# Tuning a minibinder against the phosphocarrier protein HPr

The target is HPr from Clostridia, a small phosphocarrier protein of the bacterial phosphotransferase system.

Target sequence: MVTEKITVLNPSGLHARPASNFVQTTGQFKSTVHFSKGGNIYNGKSILSVLSACVKYKDEIELQINGSDENKALDFISAAIKNGLGEEIKG

Starting minibinder, 92 residues: SALKKQFLKLMKELKNNPELRRRRLDDVLELFMEMAEDDPDFEEEDIRMFAKLAKLEGKKKKFVKRIKKREKKAGPKARKNLKKAAKVIEKA

In silico complex, binder last:
């Protein structure tokens, strides 16, 4: 299992568009992908779970990735989040 | 678009699973409205697919009301799509 803490910088958080891009990205990997926010754990491969987390601008999440490709998945998924998942980010 | 791909996947899943449809169709409405607002791949067929499930769950009136509320806050292009969605769902 590998983990990384990431601050989400999408101006409207992980609303439906970036949430959909996130799930499309996580679905490319064999590893399980979860993230924690506020003491709760969410399934990063489920669009409904991601939306239910209500991740907002400047919220911190902790990625939790476990599986045979966990290192590649962490690198690729964390980069995708930091790049805004198809949206412009604000610092 | 990734949003439309997720929407189409959900429509197929909910069609085949009435229990999941009953529990989650309200959440899928949020995806639908966001797609209607600013997804260039949004089509009238997407409205018809969603309207069929809304009818099956007896939620047409509830969803038309939520769409009209969202419409009041929308820009001109999004408002046009949301108005069309409300009309199609209401008549389904």
């Amino acid at each position: 299992m590998v983990t990384e803490k990431i601050t989400v910088l999408n101006p409207s958080g992980l609303h439906a568009r970036p949430a959909s891009n996130f799930v499309q990205t996580t679905g490319q990997f064999k590893s399980t992908v979860h993230f924690s926010k506020g003491g709760n754990i969410y399934n990063g491969k489920s669009i409904l779970s991601v939306l239910s987390a209500c991740v907002k601008y400047k919220d911190e999440i902790e990625l939790q990735i476990n599986g045979s490709d966990e290192n590649k998945a962490l690198d690729f998924i964390s980069a995708a989040i930091k790049n805004g998942l198809g949206e412009e980010i604000k610092g | 678009s990734a949003l439309k791909k997720q929407f189409l996947k959900l429509m197929k899943e909910l069609k085949n699973n009435p229990e999941l449809r009953r529990r989650r169709l309200d959440d899928v409405l949020e995806l639908f409205m966001e797609m209607a607002e600013d997804d260039p791949d949004f089509e009238e067929e997407d409205i018809r697919m969603f309207a069929k499930l809304a009818k099956l769950e007896g939620k047409k009136k509830k969803f038309v009301k939520r769409i009209k509320k969202r419409e009041k806050k929308a820009g001109p292009k999004a408002r046009k799509n949301l108005k069309k969605a409300a009309k199609v769902i209401e008549k389904a």

The site on HPr spans two helical stretches. One carries A16, R17, S20, V23 and Q24. The more hydrophobic one carries I47, L48, L51 and S52, flanked by loop residues S46 and C54.

At the start, the binder meets this surface with A2, L3, Q6 and L10 from helix 1, and R24, L31, E34 and D38 from helix 2. Each mutant is compared with the parent sequence, meaning the best design so far. All structures, and all verdicts on binding, are computed rather than measured.

## The contact faces of helices 1 and 2

The first mutant combines Q6Y with D39Q and is predicted to bind far worse. Binder Q6 rests against target S20 and V23, while loop residue D39 only grazes target R17. A rigid tyrosine ring may not fit where glutamine does, but the mutant cannot be placed reliably on HPr, and neither edit is tested alone.

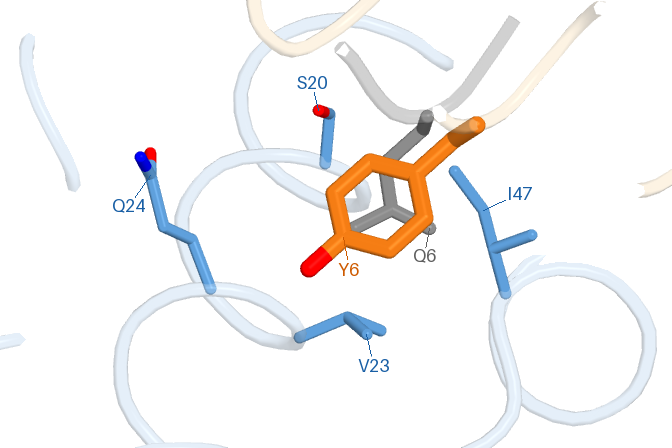
Q6Y near target S20, V23, Q24 and I47, with the old side chain gray, the new one orange and target residues blue. Throughout, dashed lines are the polar contacts of just the one model drawn; a bond that most other predictions lack is treated as absent in the text.

A2T with L3Y is predicted to diminish binding. In the parent sequence, A2 touches target S20, N21 and Q24, and L3 touches target A16 and S20. Both edits add bulk and a hydroxyl, which could crowd the start of helix 1, though there is no dependable model of the new contacts.

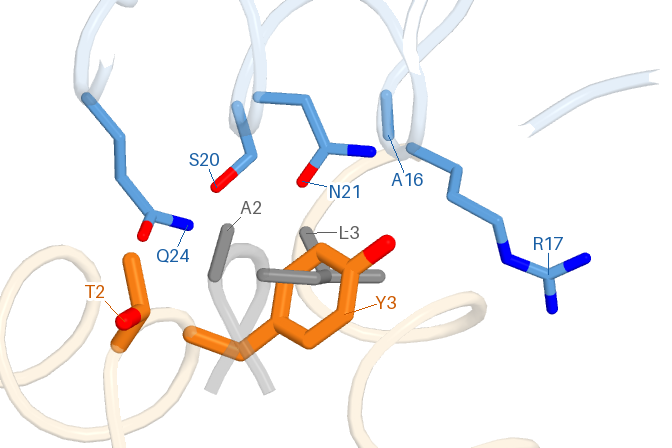
A2T and L3Y beside target A16, R17, S20, N21 and Q24.

With L3T and L10Y, predicted binding is far worse. Threonine offers target A16 less nonpolar surface, and tyrosine puts a large ring where binder L10 meets target I47 and L48. Either could be responsible, as the bound arrangement is uncertain.

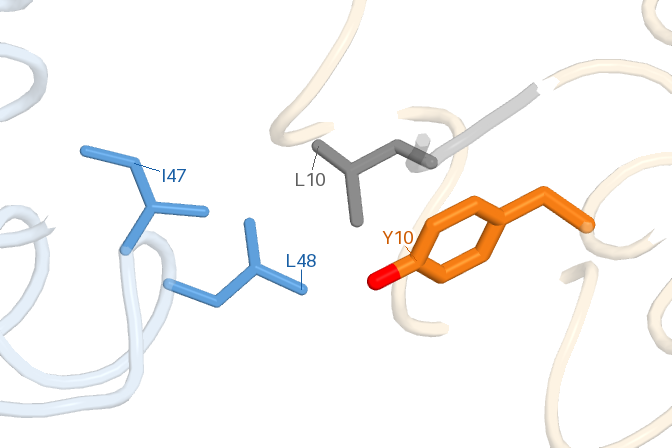
L10Y overlaid on the parent's pose, near target I47 and L48.

On helix 2, R24V plus L31W is predicted to bind worse. Binder R24 leans on target L48, and L31 sits among target A16, I47 and L51. Valine may lack reach or tryptophan may need too much room, but no trustworthy pose emerges to settle it.

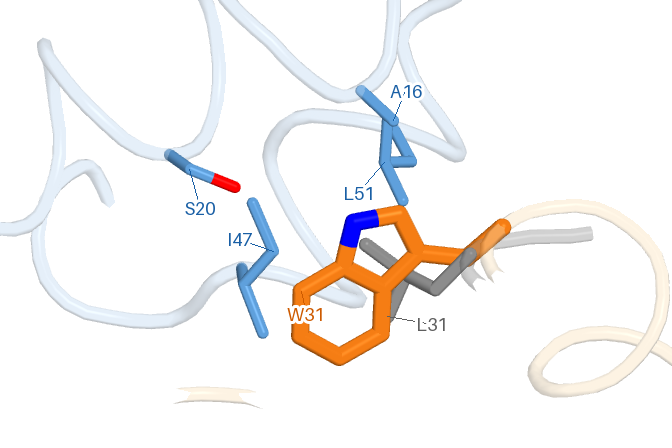
L31W overlaid on the parent's pose, among target A16, S20, I47 and L51.

L31D together with E34D is predicted to diminish binding sharply. Binder E34 hydrogen-bonds to target H15 and the backbone of A16, which a shorter aspartate might not reach. Position 31 also gains a charge in nonpolar surroundings, where shedding water is costly. Both explanations are inferences, since the mutant has no reliable placement.

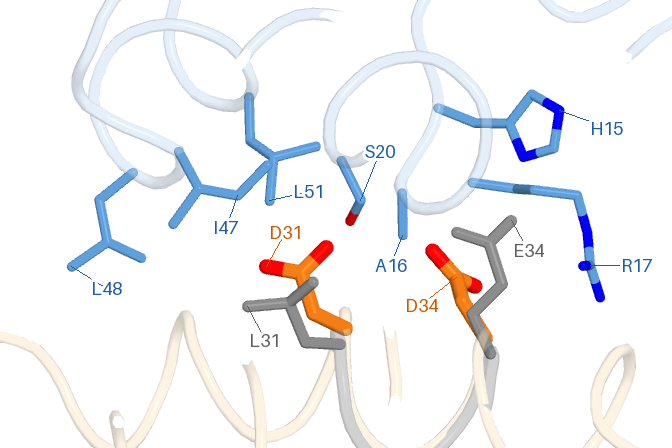
L31D and E34D overlaid on the parent's pose, near target H15, A16, I47 and L51.

## Around target L48 and along helix 1

L10A with R24N is predicted to boost binding, and this mutant becomes the parent sequence. Both smaller residues still touch target L48, although position 10 lets go of I47. Elsewhere, binder Q6 gains target I47, L20 gains L48, and D27 gains L51. Binder A2 and L3 lose target S20, and E34 keeps its hydrogen bond to target H15 but no longer lies against it. Smaller side chains may let the helices settle differently around the hydrophobic patch, though the credit belongs to the pair.

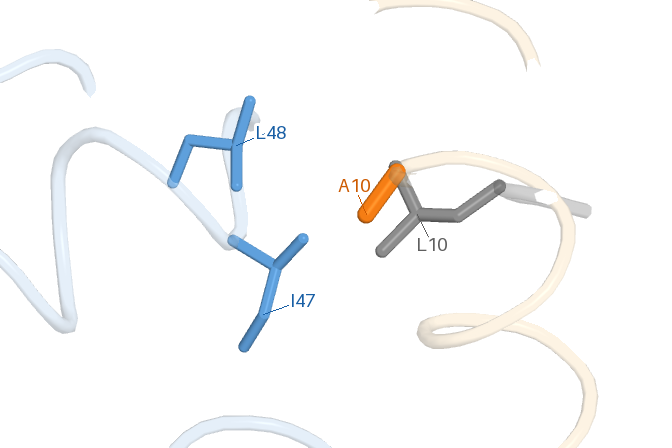
L10A next to target I47 and L48.

A mutant carrying A10L and L14F is predicted to bind far worse. Binder A10 and L14 both contact target L48 from helix 1, so enlarging them together plausibly overfills that space. The modelling yields no convincing complex to confirm this.

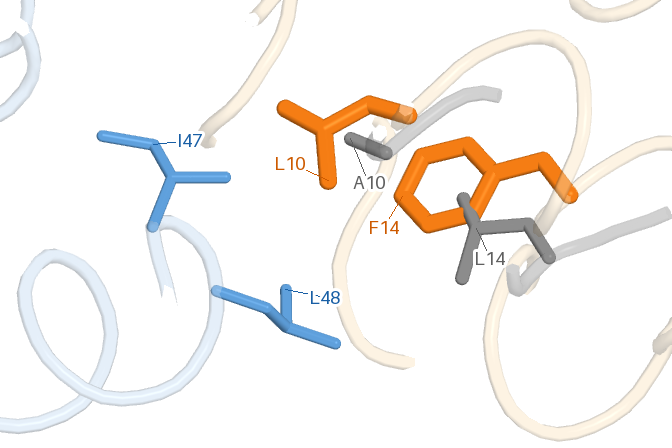
A10L and L14F facing target I47 and L48.

On its own, L3E is predicted to diminish binding. The leucine touches target A16, whereas glutamate only brushes target S20 and Q24. Binder E34 gains contact with target R17, but L31 loses target A16 and L51, and binder R70 ends up near the like-charged R17. Lost nonpolar contact and charge repulsion may both contribute.

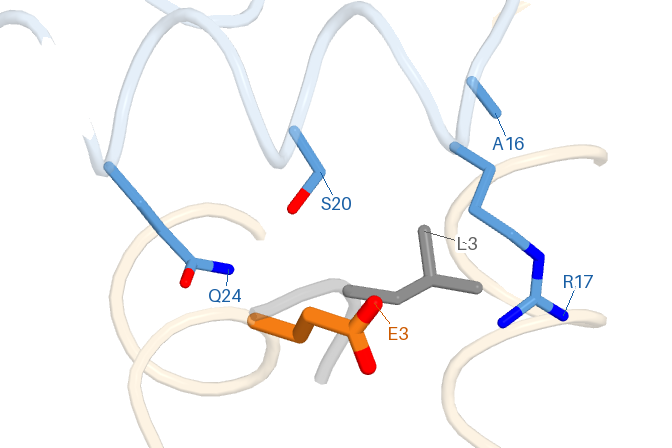
L3E near target A16, R17, S20 and Q24.

Pairing A10I with D27E gives worse predicted binding. Isoleucine reaches target I47 as well as L48, but on helix 2, E27 only skims target L51, which D27 rests against. Binder L31 also loses L51, and Q6 loses target S20. The added bulk may be nudging neighboring contacts apart.

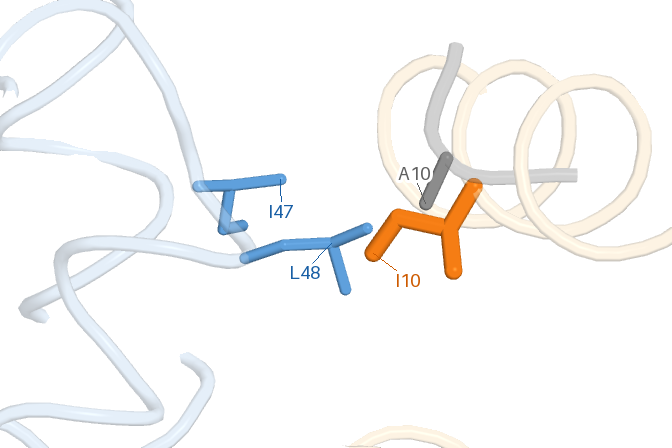
A10I beside target I47 and L48.

## Helix 2 near target A16 and R17

D38E is predicted to leave binding about the same, so the parent sequence keeps D38. Either acid forms a salt bridge with target R17, whose long, flexible side chain can probably accommodate the extra methylene.

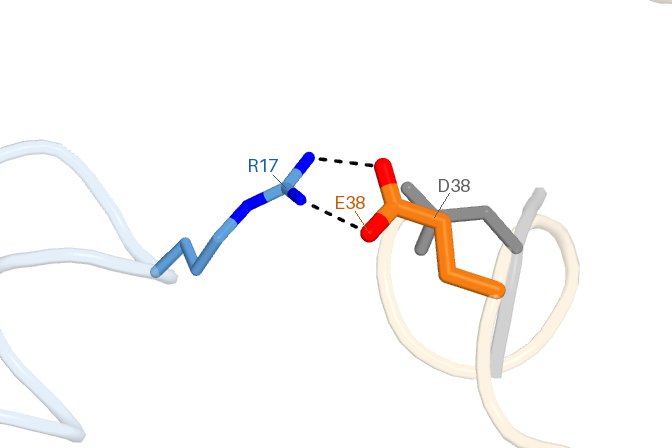
D38E opposite target R17.

The double mutant E30F and E34W is predicted to bind worse. Position 30 stays at the fringe of target A16. Tryptophan gives up the hydrogen bond to target H15 and spreads over A16, R17 and S20. Binder Q6 gains hydrogen bonding to target S20, as does N24 to target S52, while L31 loses target A16 and L51. These mixed changes do not clearly explain the decline.

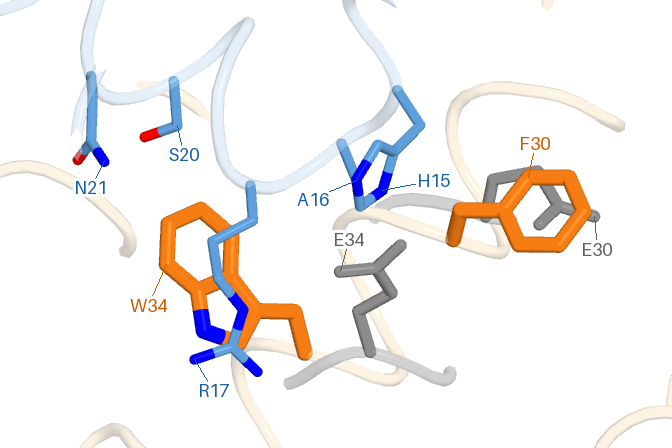
E34W and E30F near target H15, A16, R17, S20 and N21.

## Helix 1 opposite target I47 and L48

A10I alone is predicted to diminish binding. Isoleucine keeps target L48 and adds I47, with nothing lost elsewhere, so the contacts do not account for the result. Its branched side chain may fit awkwardly here, and it is less favorable in a helix than alanine.

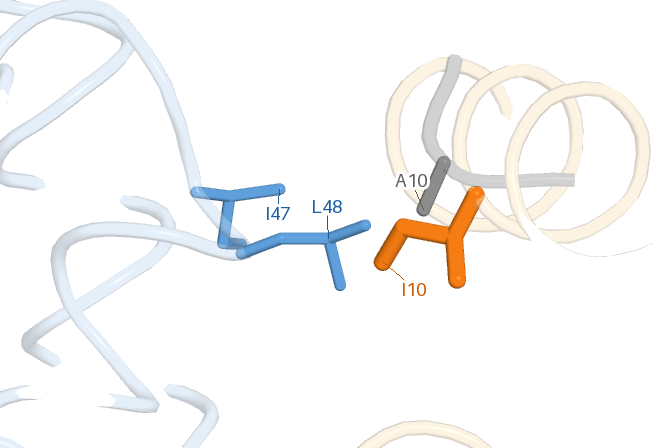
A10I with target I47 and L48.

For A10L with N17D, the prediction is far worse binding. Binder A10 touches target L48, while loop residue N17 has no consistent target contact, and the mutant's placement is unresolved. Bulk at position 10 is the natural suspect given A10I, but N17D could also affect the loop or its electrostatics.

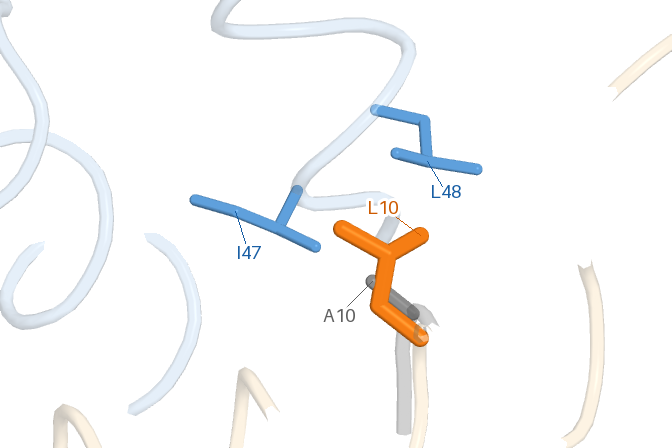
A10L overlaid on the parent's pose, beside target I47 and L48.

The single edit L14D is predicted to diminish binding greatly. Binder L14 makes a leucine-to-leucine contact with target L48, and with aspartate there no credible complex is found. A carboxylate probably removes hydrophobic contact while also resisting burial against L48.

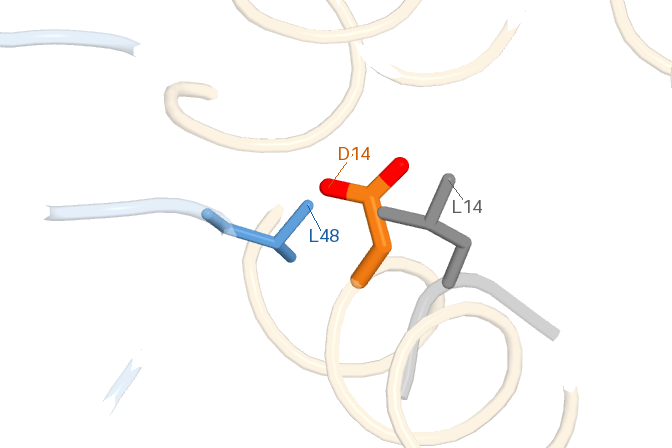
L14D overlaid on the parent's pose, next to target L48.

## Helix 2 across both sides of the site

E34L is predicted to bind better and is carried into the parent sequence. Leucine gives up the hydrogen bond to target H15, keeps A16 and adds R17, so it plausibly suits the alanine methyl and the arginine's aliphatic stem. Binder Q6 gains hydrogen bonds to the side chain and backbone of target S20, while L31 loses target A16 and L51. Those same shifts appear in the mutant containing E34W, so they are unlikely to be the whole explanation.

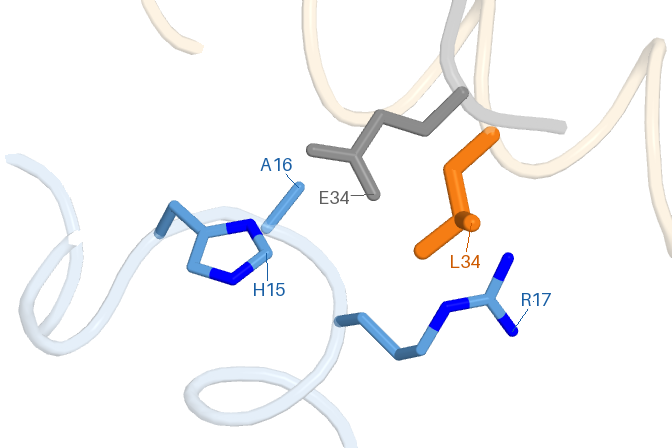
E34L beside target H15, A16 and R17.

Adding D27K and E30D is predicted to boost binding, and both edits are kept. Where binder D27 touches only target L51, lysine extends across L51, S52 and C54. Position 30 remains in marginal contact with target A16. The lysine's long, flexible chain offers the likelier explanation, but no mutant separates the edits.

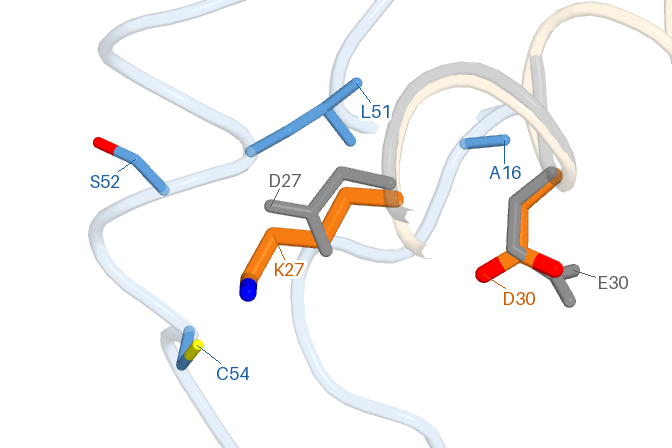
D27K and E30D near target A16, L51, S52 and C54.

## The whole interface

The best design carries L10A, R24N, D27K, E30D and E34L. It is predicted to bind far better than the start, and its interface is modelled with confidence.

Final sequence: SALKKQFLKAMKELKNNPELRRRNLDKVLDLFMLMAEDDPDFEEEDIRMFAKLAKLEGKKKKFVKRIKKREKKAGPKARKNLKKAAKVIEKA

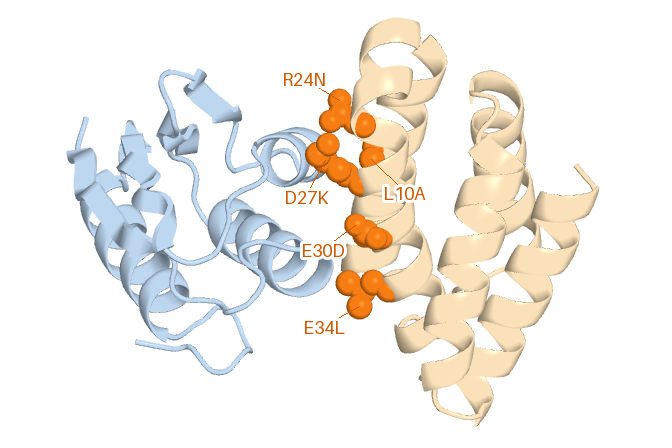
The final complex, with the target pale blue, the binder pale orange and side chains that differ from the start as orange spheres.

The predictions favor a binder that surrounds target L48 without crowding it. Binder E13, L14, L20 and N24 line that residue, while L31 covers target I47. Leucine is the supported choice at 14 and 31, and alanine at 10, even though A10 is not among the final contacts.

On the other side of the site, the models favor a small A2 by target Q24, and Q6 hydrogen-bonding to target S20 while touching V23 and I47. They also favor leucine at 34 over target A16 and R17, with either acid at 38 to pair with R17. At the far edge, the preferred design has lysine at 27, tested only alongside D30, reaching along target L51, S52 and C54.

The clearest things to avoid, each predicted to diminish binding as a single edit, are aspartate at 14, glutamate at 3 and isoleucine at 10. Aromatic replacements along the binding face and aspartate at 31 also fare poorly in the predictions, though that evidence comes entirely from paired edits.